Q: How can an antibody cover a site where aromatic side chains lie among acidic and basic ones, so that it must bury greasy surface and satisfy charges at once? The target is an FCP1 homology domain-containing protein from Methanobrevibacter.

Its sequence is: MEIPKDKIILLDLNYTLIANSKEIRTMPLDKKIKSQKYETDLINLIKDNYVILITASPYRRSYKILRDIKEKTGFEPNESFWNFGRQPPALKKYWMENEVIPQHGDDGDKYLAIESNPATIRMYKKLGIEARPKGDFI

The starting Fv, with VH and VL chains, is: VH: EVQLVESGGGLVQPGGSLRLSCAASGFTVDYYLIHWVRQAPGKGLEWVAKILPKYKIEYYADSVKGRFTISADTSKNTAYLQMNSLRAEDTAVYYCSRIDPLHFGRYFAYWGQGTLVTVSS VL: DIQMTQSPSSLSASVGDRVTITCRASQDIFFFLAWYQQKPGKAPKLLIYSTDFLESGVPSRFSGSRSGTDFTLTISSLQPEDFATYYCQQRLLGPTYTFGQGTKVEIK

Structure prediction before any mutation:
Amino acid sequence: MEIPKDKIILLDLNYTLIANSKEIRTMPLDKKIKSQKYETDLINLIKDNYVILITASPYRRSYKILRDIKEKTGFEPNESFWNFGRQPPALKKYWMENEVIPQHGDDGDKYLAIESNPATIRMYKKLGIEARPKGDFI
Amino acid sequence: EVQLVESGGGLVQPGGSLRLSCAASGFTVDYYLIHWVRQAPGKGLEWVAKILPKYKIEYYADSVKGRFTISADTSKNTAYLQMNSLRAEDTAVYYCSRIDPLHFGRYFAYWGQGTLVTVSS
Amino acid sequence: DIQMTQSPSSLSASVGDRVTITCRASQDIFFFLAWYQQKPGKAPKLLIYSTDFLESGVPSRFSGSRSGTDFTLTISSLQPEDFATYYCQQRLLGPTYTFGQGTKVEIK
Repeated sequence: MEIPKDKIILLDLNYTLIANSKEIRTMPLDKKIKSQKYETDLINLIKDNYVILITASPYRRSYKILRDIKEKTGFEPNESFWNFGRQPPALKKYWMENEVIPQHGDDGDKYLAIESNPATIRMYKKLGIEARPKGDFI
Repeated sequence: EVQLVESGGGLVQPGGSLRLSCAASGFTVDYYLIHWVRQAPGKGLEWVAKILPKYKIEYYADSVKGRFTISADTSKNTAYLQMNSLRAEDTAVYYCSRIDPLHFGRYFAYWGQGTLVTVSS
Repeated sequence: DIQMTQSPSSLSASVGDRVTITCRASQDIFFFLAWYQQKPGKAPKLLIYSTDFLESGVPSRFSGSRSGTDFTLTISSLQPEDFATYYCQQRLLGPTYTFGQGTKVEIK
């Protein structure tokens, strides 16, 4: 239930922070963002940690989505990494190896990933990082 | 409002030491990367160091490794740059800076006014 | 280390001119490049981040673009307040940050 406050949280967006991803999947982009709902219980568990949002959502959507999260919930991640043209898990592996680990350290025990994609969870575990779906916490 | 105020600059001889301060307001330094960026007179910008205080993560440019130490006192909401074994090429205006979350950890949105360090015989 | 090379080092222009400044990265940095403006005696001011996003309060005459490892800052119609030095900056690989050497835009 509780998350250690000294962990750096690697937070997924779709099917994790977004509570209604399945329901909005087929909507046009502008309607989709307006209709997004967020997991406020998850936010309350992690808001006092250093949170890195790491997502397969396209980079050019980052401003609108981050603004929407902040407007609806008050939550703002400390950093974010977005999709520049690779598929997960390779996308998130790239961000971990080239940005997160060099900046924050290579000890996997520093991190906790909250992730929905099984292939990405396996990628995190291969890096020595604990990775669990949101349902293990909420 | 995010504000950063540098202090502690001055004249120092080669081989000497100086400590710069960066007093922050409008946010707590614990969870933010605080940076030092310097600019030699008439020259361009050079990144110097960064710290993430809560996790004790520090990084330095090669030009200052072993001579400069970045630190923070979270009770005073202040970051510091301890500069030792100073050289003439360390003469610069020193800025502290913070990154905005919208900038993905990459870009310097907030700057102090700068403090001048002169290393001269 | 990624090297950032700006060109030109300086240029002279008149009010109303279209001004173009180029920054070349020594490696692929994707779209992760920012542009800063600095006036004498002042701290740098962020203008454009991530190639082509304007920072809040920056006039629309400023724009950014990318072709491979070549990045361009364009001022469509130069104004008196735009005479300044412009820097590009990146951080993609590793924990360190790299600036270009600067481009000074002067009155012709």

A: The starting design uses both kinds of chemistry. VL phenylalanines lie against target Tyr59, Phe84, Tyr94 and Trp95, while VH loops cover target Tyr50, Tyr63 and Trp82. VH Arg106 and VL Arg91 pair with target Glu99. All structures and binding effects here are computed predictions, not laboratory measurements. Numbering is sequential along each chain, not an antibody scheme.

Q: The first round changes VH phenylalanine 104 to leucine and VL phenylalanine 31 to leucine. What happens?

A: The modelled interaction gets weaker. VH Phe104 originally rests on target Ser62, Ser80 and Trp82, and VL Phe31 on target Tyr59 and Phe84. The variant cannot be placed reliably, so its contacts are unknown and neither substitution can be singled out.

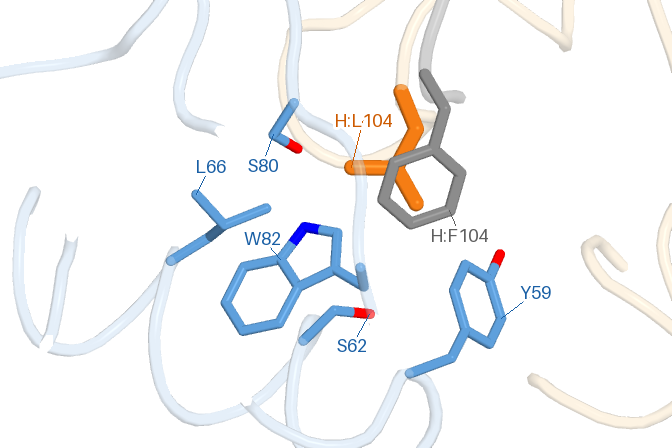
VH phenylalanine 104 to leucine, with the old side chain gray, the new one orange and target residues, including Ser62, Ser80 and Trp82, blue. The close-ups each come from a single predicted structure, whose polar contacts are dashed; the discussion ignores those that don't recur across predictions.

Q: What about VH proline 101 to arginine with VL serine 50 to glycine?

A: The calculation disfavors the pair. VH Pro101 sits against target Glu76, and VL Ser50 grazes target Tyr59. Removing proline and adding glycine could loosen both loops, but there is no dependable structure to confirm that.

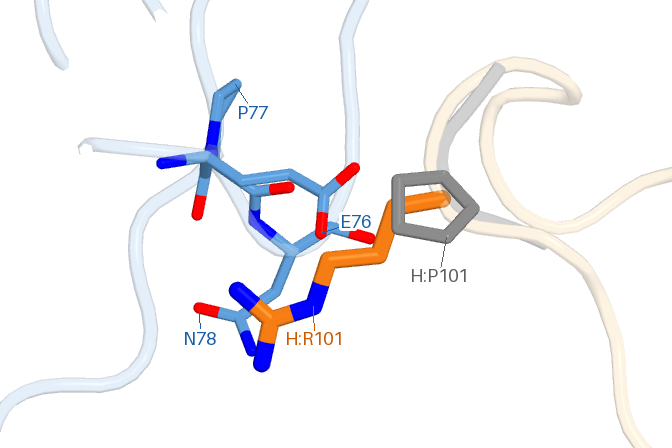
VH proline 101 to arginine, overlaid on the earlier design's pose, beside target Glu76, Pro77 and Asn78.

Q: And VH phenylalanine 104 to tyrosine, VL phenylalanine 30 to valine and VL aspartate 52 to asparagine?

A: Predicted affinity falls. These add a hydroxyl near target Trp82, shrink the side chain covering target Phe84 and Tyr94, and remove the charge paired with target Arg60. Any could matter, and the new binding geometry is uncertain.

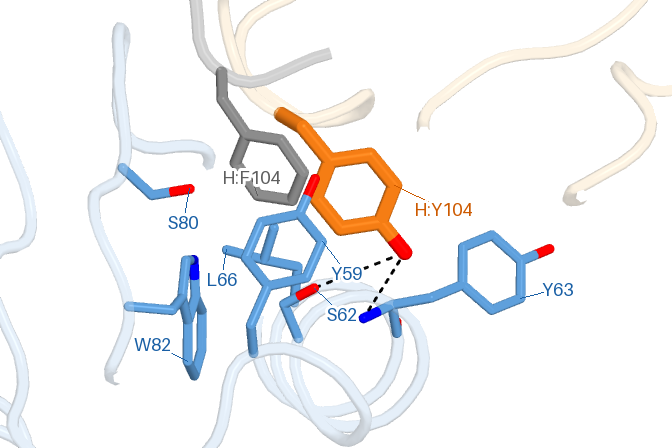
VH phenylalanine 104 to tyrosine, near target Ser62, Ser80 and Trp82.

Q: How do VH tyrosine 55 to aspartate, VH glycine 105 to tyrosine and VL phenylalanine 30 to alanine fare?

A: They are predicted to be deleterious together. VH Tyr55 lies on target Asp6, Ile8 and Tyr50, where an aspartate might be repelled by Asp6. The other substitutions add bulk near target Glu79 and take a ring away from target Phe84. No trustworthy pose emerges to separate these effects.

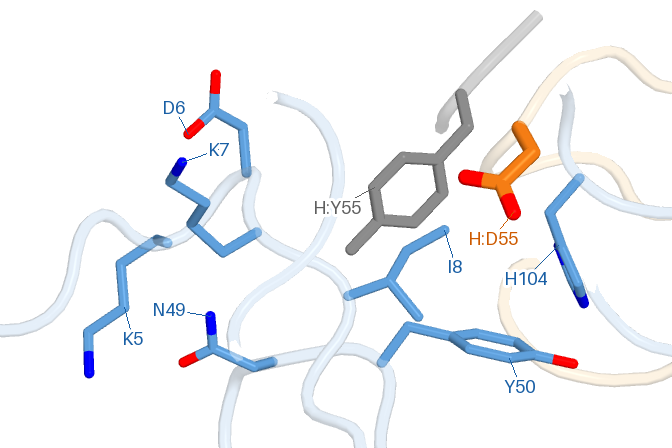
VH tyrosine 55 to aspartate, among target Asp6, Ile8 and Tyr50.

Q: What follows from VH tyrosine 59 to isoleucine and VL phenylalanine 31 to threonine?

A: Modelled binding weakens, so the start remains the running best. VH Tyr59 hydrogen-bonds to the backbone of target Pro102 and Gln103, which an isoleucine side chain cannot do. Threonine offers less surface to target Tyr59 and Phe84. Both explanations are inferences, since the variant's placement is unresolved.

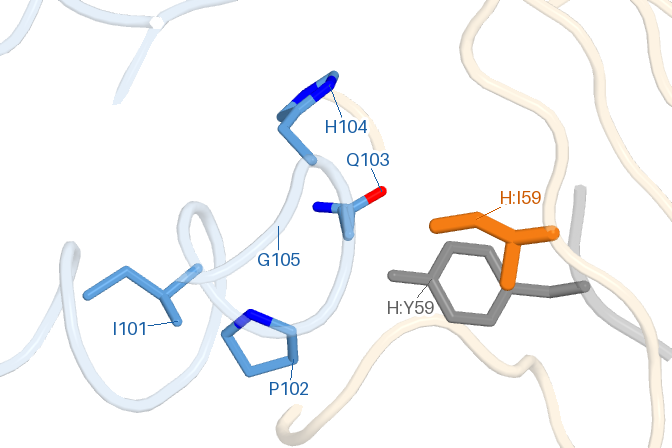
VH tyrosine 59 to isoleucine, beside target Pro102 and Gln103.

Q: Suppose VH phenylalanine 104 to leucine comes with VL leucine 93 to glycine?

A: Predicted affinity rises sharply, and this becomes the running best. VH Leu104 keeps the contact with target Trp82. VL residue 93 trades packing against target Asn98 for a backbone hydrogen bond to Glu99. VL Leu92 also settles against target Glu99, and VH Arg106 against target Phe81. Smaller side chains may let the loops seat more closely. VH Leu104 also appears in the disfavored first round, so its company seems to matter.

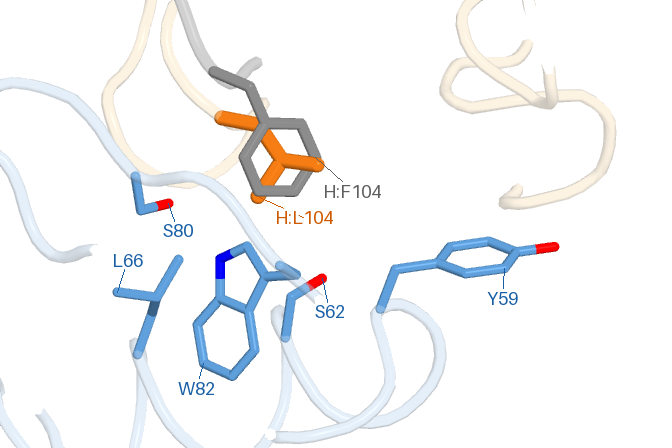
VH phenylalanine 104 to leucine, with target Ser62, Ser80 and Trp82.

Q: From there, what of VH tyrosine 31 to tryptophan and VH proline 101 to threonine?

A: The modelled interaction gets much weaker. VH Trp31 spreads over target Asp48, Asn49 and Tyr50, and VH Thr101 hydrogen-bonds to target Glu76. However, VH Lys54 loses its bond to the target Asp48 backbone, and VL Leu92 its packing on target Glu99. These exchanges hardly explain so large a drop; the loop may need proline's rigidity.

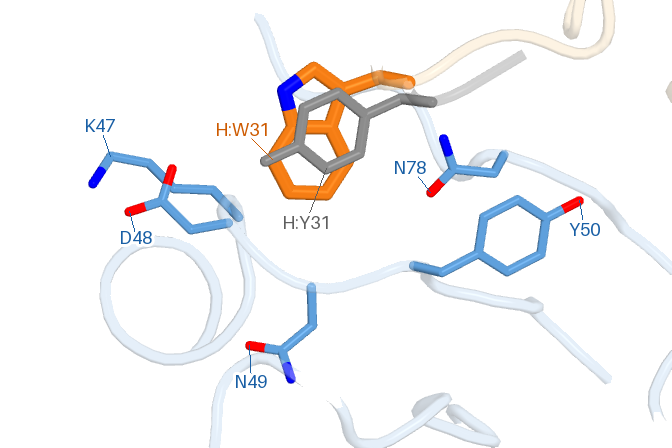
VH tyrosine 31 to tryptophan, near target Asp48, Asn49, Tyr50 and Asn78.

Q: And tyrosine 31 to tryptophan, leucine 33 to phenylalanine and tyrosine 55 to phenylalanine, all in VH?

A: This set is predicted to be beneficial and is carried forward. VH Trp31 covers target Asp48, Asn49 and Tyr50, giving up a backbone bond to target Asn78. VH Phe33 lies against target Gln103 and His104, where leucine made little contact. VH Phe55 keeps tyrosine's packing without its hydrogen bond. Added burial may outweigh the lost bonds and some contacts shed elsewhere. Tryptophan's presence here also casts suspicion on VH Thr101 in the previous round.

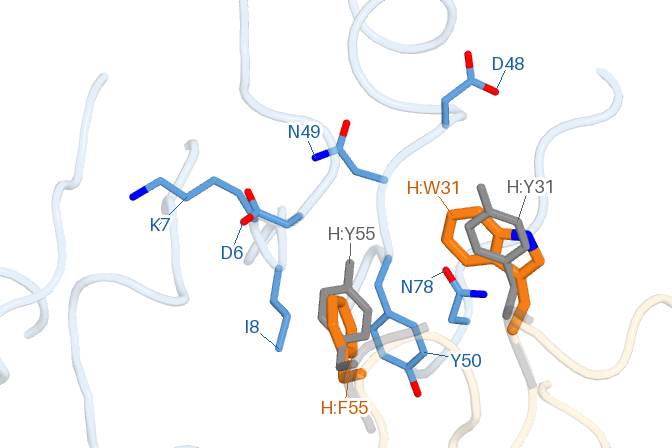
VH tyrosine 55 to phenylalanine and tyrosine 31 to tryptophan, with target Asp6, Ile8, Asp48 and Tyr50.

Q: What do VL phenylalanine 30 to leucine and VL phenylalanine 31 to methionine do?

A: The calculation favors them, and both join the running best. VL Leu30 still meets target Phe84 and Tyr94. VL Met31 reaches target Tyr59 and Phe84, whereas the ring it replaces now lies only on Tyr59. Flexible side chains may fit this aromatic patch better, although VH Phe33 slips off target His104.

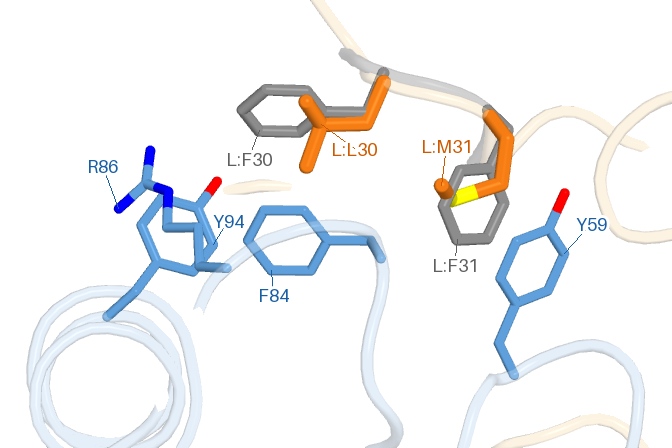
VL phenylalanine 30 to leucine and phenylalanine 31 to methionine, with target Tyr59, Phe84 and Tyr94.

Q: How about VH tyrosine 32 to phenylalanine with VL phenylalanine 32 to methionine?

A: Predicted affinity drops. Without its hydroxyl, VH residue 32 loses a hydrogen bond to target Glu76, while VL Met32 still touches target Trp95. VH Arg106 and Phe33 gain contacts, but VH Leu102 leaves target Tyr63 and VL Met31 leaves target Phe84. The missing bond is one plausible cause.

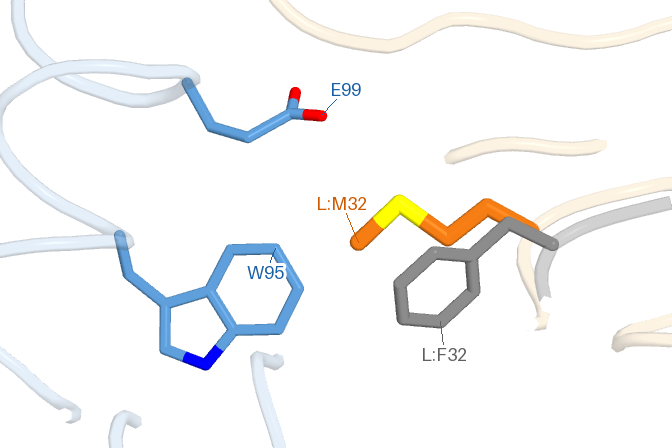
VL phenylalanine 32 to methionine, beside target Trp95 and Glu99.

Q: Take VH isoleucine 57 to leucine, VL phenylalanine 53 to arginine and VL arginine 91 to leucine. What results?

A: The combination is predicted to be deleterious. VL Leu91 forfeits arginine's salt bridge to target Glu99 and hydrogen bond to Gln103, probably a costly loss. VH Leu57 only brushes target His104, where isoleucine packed. VL Arg53 bonds to the target Arg60 backbone but abandons target Tyr59.

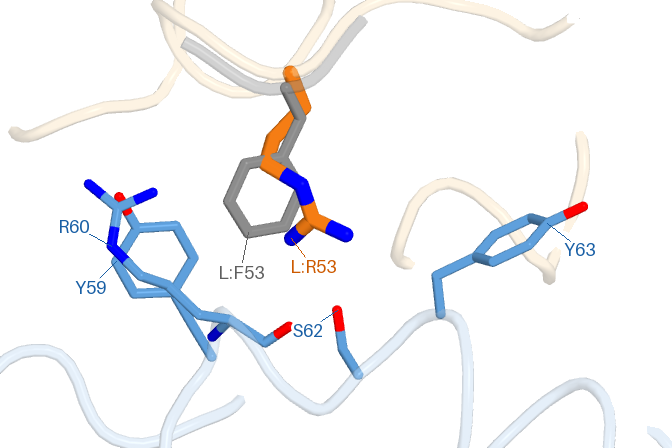
VL phenylalanine 53 to arginine, near target Tyr59 and Arg60.

Q: And VL leucine 92 to valine with VL proline 95 to valine?

A: They are predicted to be neutral and are not kept. VL residue 92 only skims target Tyr94 and Glu99 either way. VL Val95 reaches target Pro102 and Gln103, where proline had no lasting contact, so extra contact need not bring a computed gain.

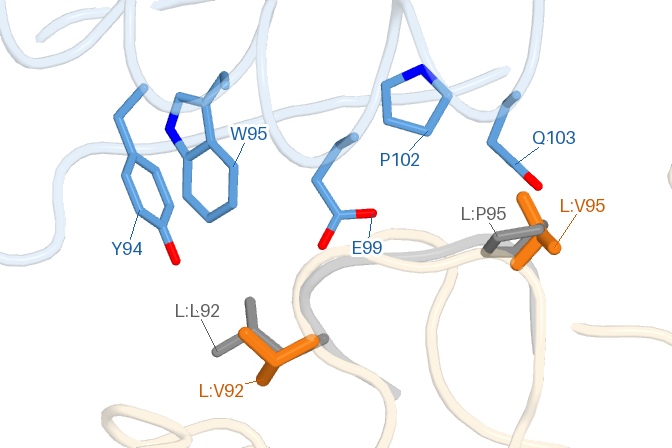
VL leucine 92 to valine and proline 95 to valine, with target Tyr94, Glu99, Pro102 and Gln103.

Q: What if VL leucine 92 to valine accompanies VL phenylalanine 53 to alanine?

A: That weakens the modelled interaction. VL Ala53 cannot replace the ring on target Tyr59 and Arg60, and VL Val92 makes no lasting contact. Among other shifts, VL Gly93 loses its bond to target Glu99. Since the valine also appears in a neutral round, alanine is the likelier cause.

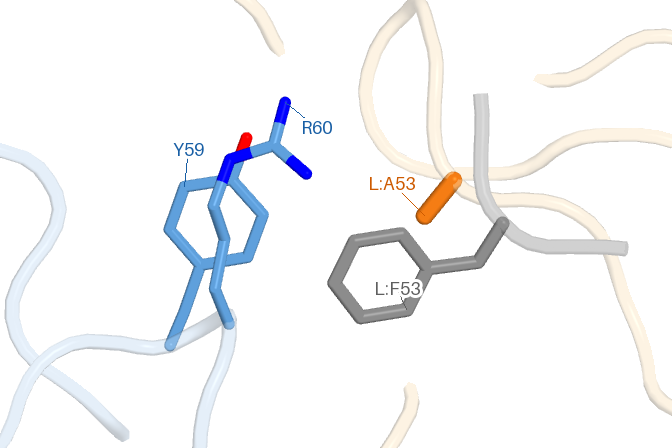
VL phenylalanine 53 to alanine, beside target Tyr59 and Arg60.

Q: What comes of VH leucine 102 to isoleucine and VL phenylalanine 53 to tyrosine?

A: Predicted affinity falls steeply. VH Leu102 spans target Tyr63 and Leu66, but isoleucine holds only Tyr63, perhaps because branching nearer the backbone suits this helix poorly. VL Tyr53 bonds to the target Arg60 backbone and leaves target Tyr59. Both thus lose packing on the same helix, though that may not explain the whole drop.

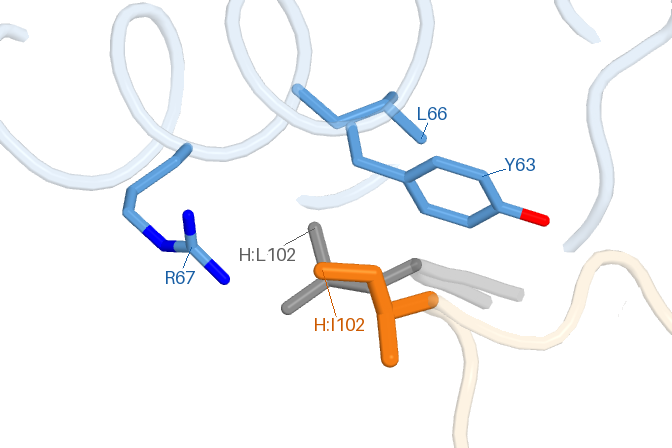
VH leucine 102 to isoleucine, near target Tyr63, Leu66 and Arg67.

Q: And VH arginine 106 to tyrosine, VL methionine 31 to leucine and VL phenylalanine 53 to isoleucine?

A: The set is disfavored by the calculation. VH Tyr106 rests on target Phe81, losing arginine's salt bridge to Glu99 and contact with Trp95. VL Ile53 retains target Tyr59 but not Arg60. VL Leu31 keeps methionine's partners, so the other substitutions look more responsible.

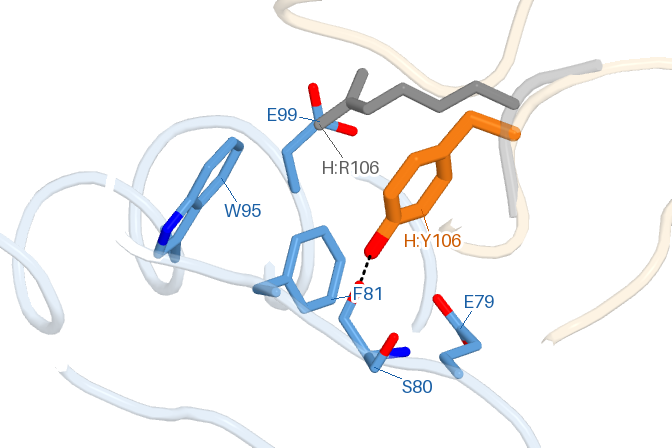
VH arginine 106 to tyrosine, with target Phe81, Trp95 and Glu99.

Q: How do VH tryptophan 31 to leucine and VH lysine 56 to proline fare?

A: The modelled interaction gets stronger, giving a new running best. VH Leu31 lets go of target Asp48, keeps Asn49 and Tyr50, and regains the backbone bond to Asn78. VH residue 56 has no steady partner before or after. Proline might instead brace its loop, where VH Lys54 now bonds to the target Lys5 backbone. The credit cannot be divided.

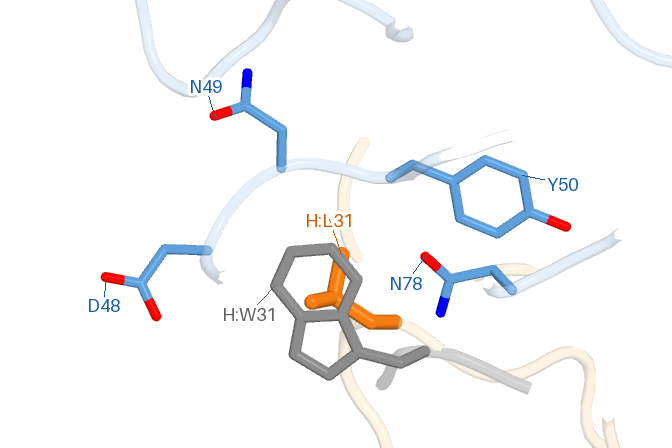
VH tryptophan 31 to leucine, beside target Asp48, Asn49, Tyr50 and Asn78.

Q: What about VL leucine 30 to histidine and VL tyrosine 49 to valine?

A: Predicted affinity is about unchanged, and the running best stands. VL His30 preserves the contact with target Phe84 and adds a hydrogen bond to target Tyr94. In the framework, VL Val49 loses a glancing touch on target Tyr63. The effects may be small or may cancel.

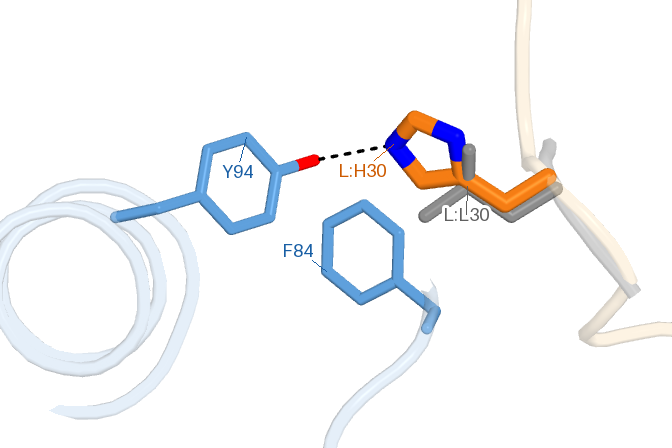
VL leucine 30 to histidine, near target Phe84 and Tyr94.

Q: Which design is best overall?

A: The one from round sixteen, whose predicted interaction is far stronger than the start's, with a confidently modelled interface. It carries VH Leu31, Phe33, Phe55, Pro56 and Leu104, and VL Leu30, Met31 and Gly93.

Its sequence is: VH: EVQLVESGGGLVQPGGSLRLSCAASGFTVDLYFIHWVRQAPGKGLEWVAKILPKFPIEYYADSVKGRFTISADTSKNTAYLQMNSLRAEDTAVYYCSRIDPLHLGRYFAYWGQGTLVTVSS VL: DIQMTQSPSSLSASVGDRVTITCRASQDILMFLAWYQQKPGKAPKLLIYSTDFLESGVPSRFSGSRSGTDFTLTISSLQPEDFATYYCQQRLGGPTYTFGQGTKVEIK

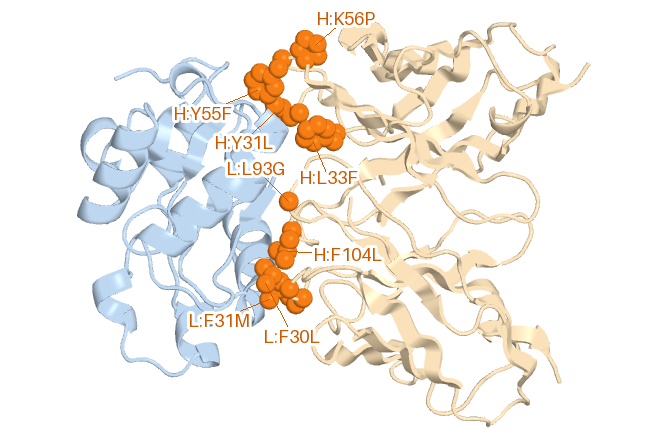
The whole final complex, with the target pale blue, the binder pale orange and side chains that differ from the start as orange spheres.

Q: So what does this target want from a binder?

A: The predictions favor polar anchors surrounded by well-fitted hydrophobic side chains. Target Glu99 takes arginines at VH 106 and VL 91, plus the backbone of VL Gly93. Target Gln103 takes hydrogen bonds from VH Lys50 and Tyr59, and target Arg60 pairs with VL Asp52.

Rings are favored at VL 53 against target Tyr59 and Arg60, VL 32 against target Trp95, VH 33 against target Gln103 and His104, and VH 55 against target Ile8 and Tyr50. Leucine suits VH 31, 102 and 104 and VL 30, and methionine suits VL 31, each facing a target aromatic.

Because substitutions come in groups, individual preferences remain inferences. Still, the calculations argue against removing the arginines at target Glu99, replacing VL Phe53 or VH Pro101, putting isoleucine at VH 102, or placing an acid beside target Asp6.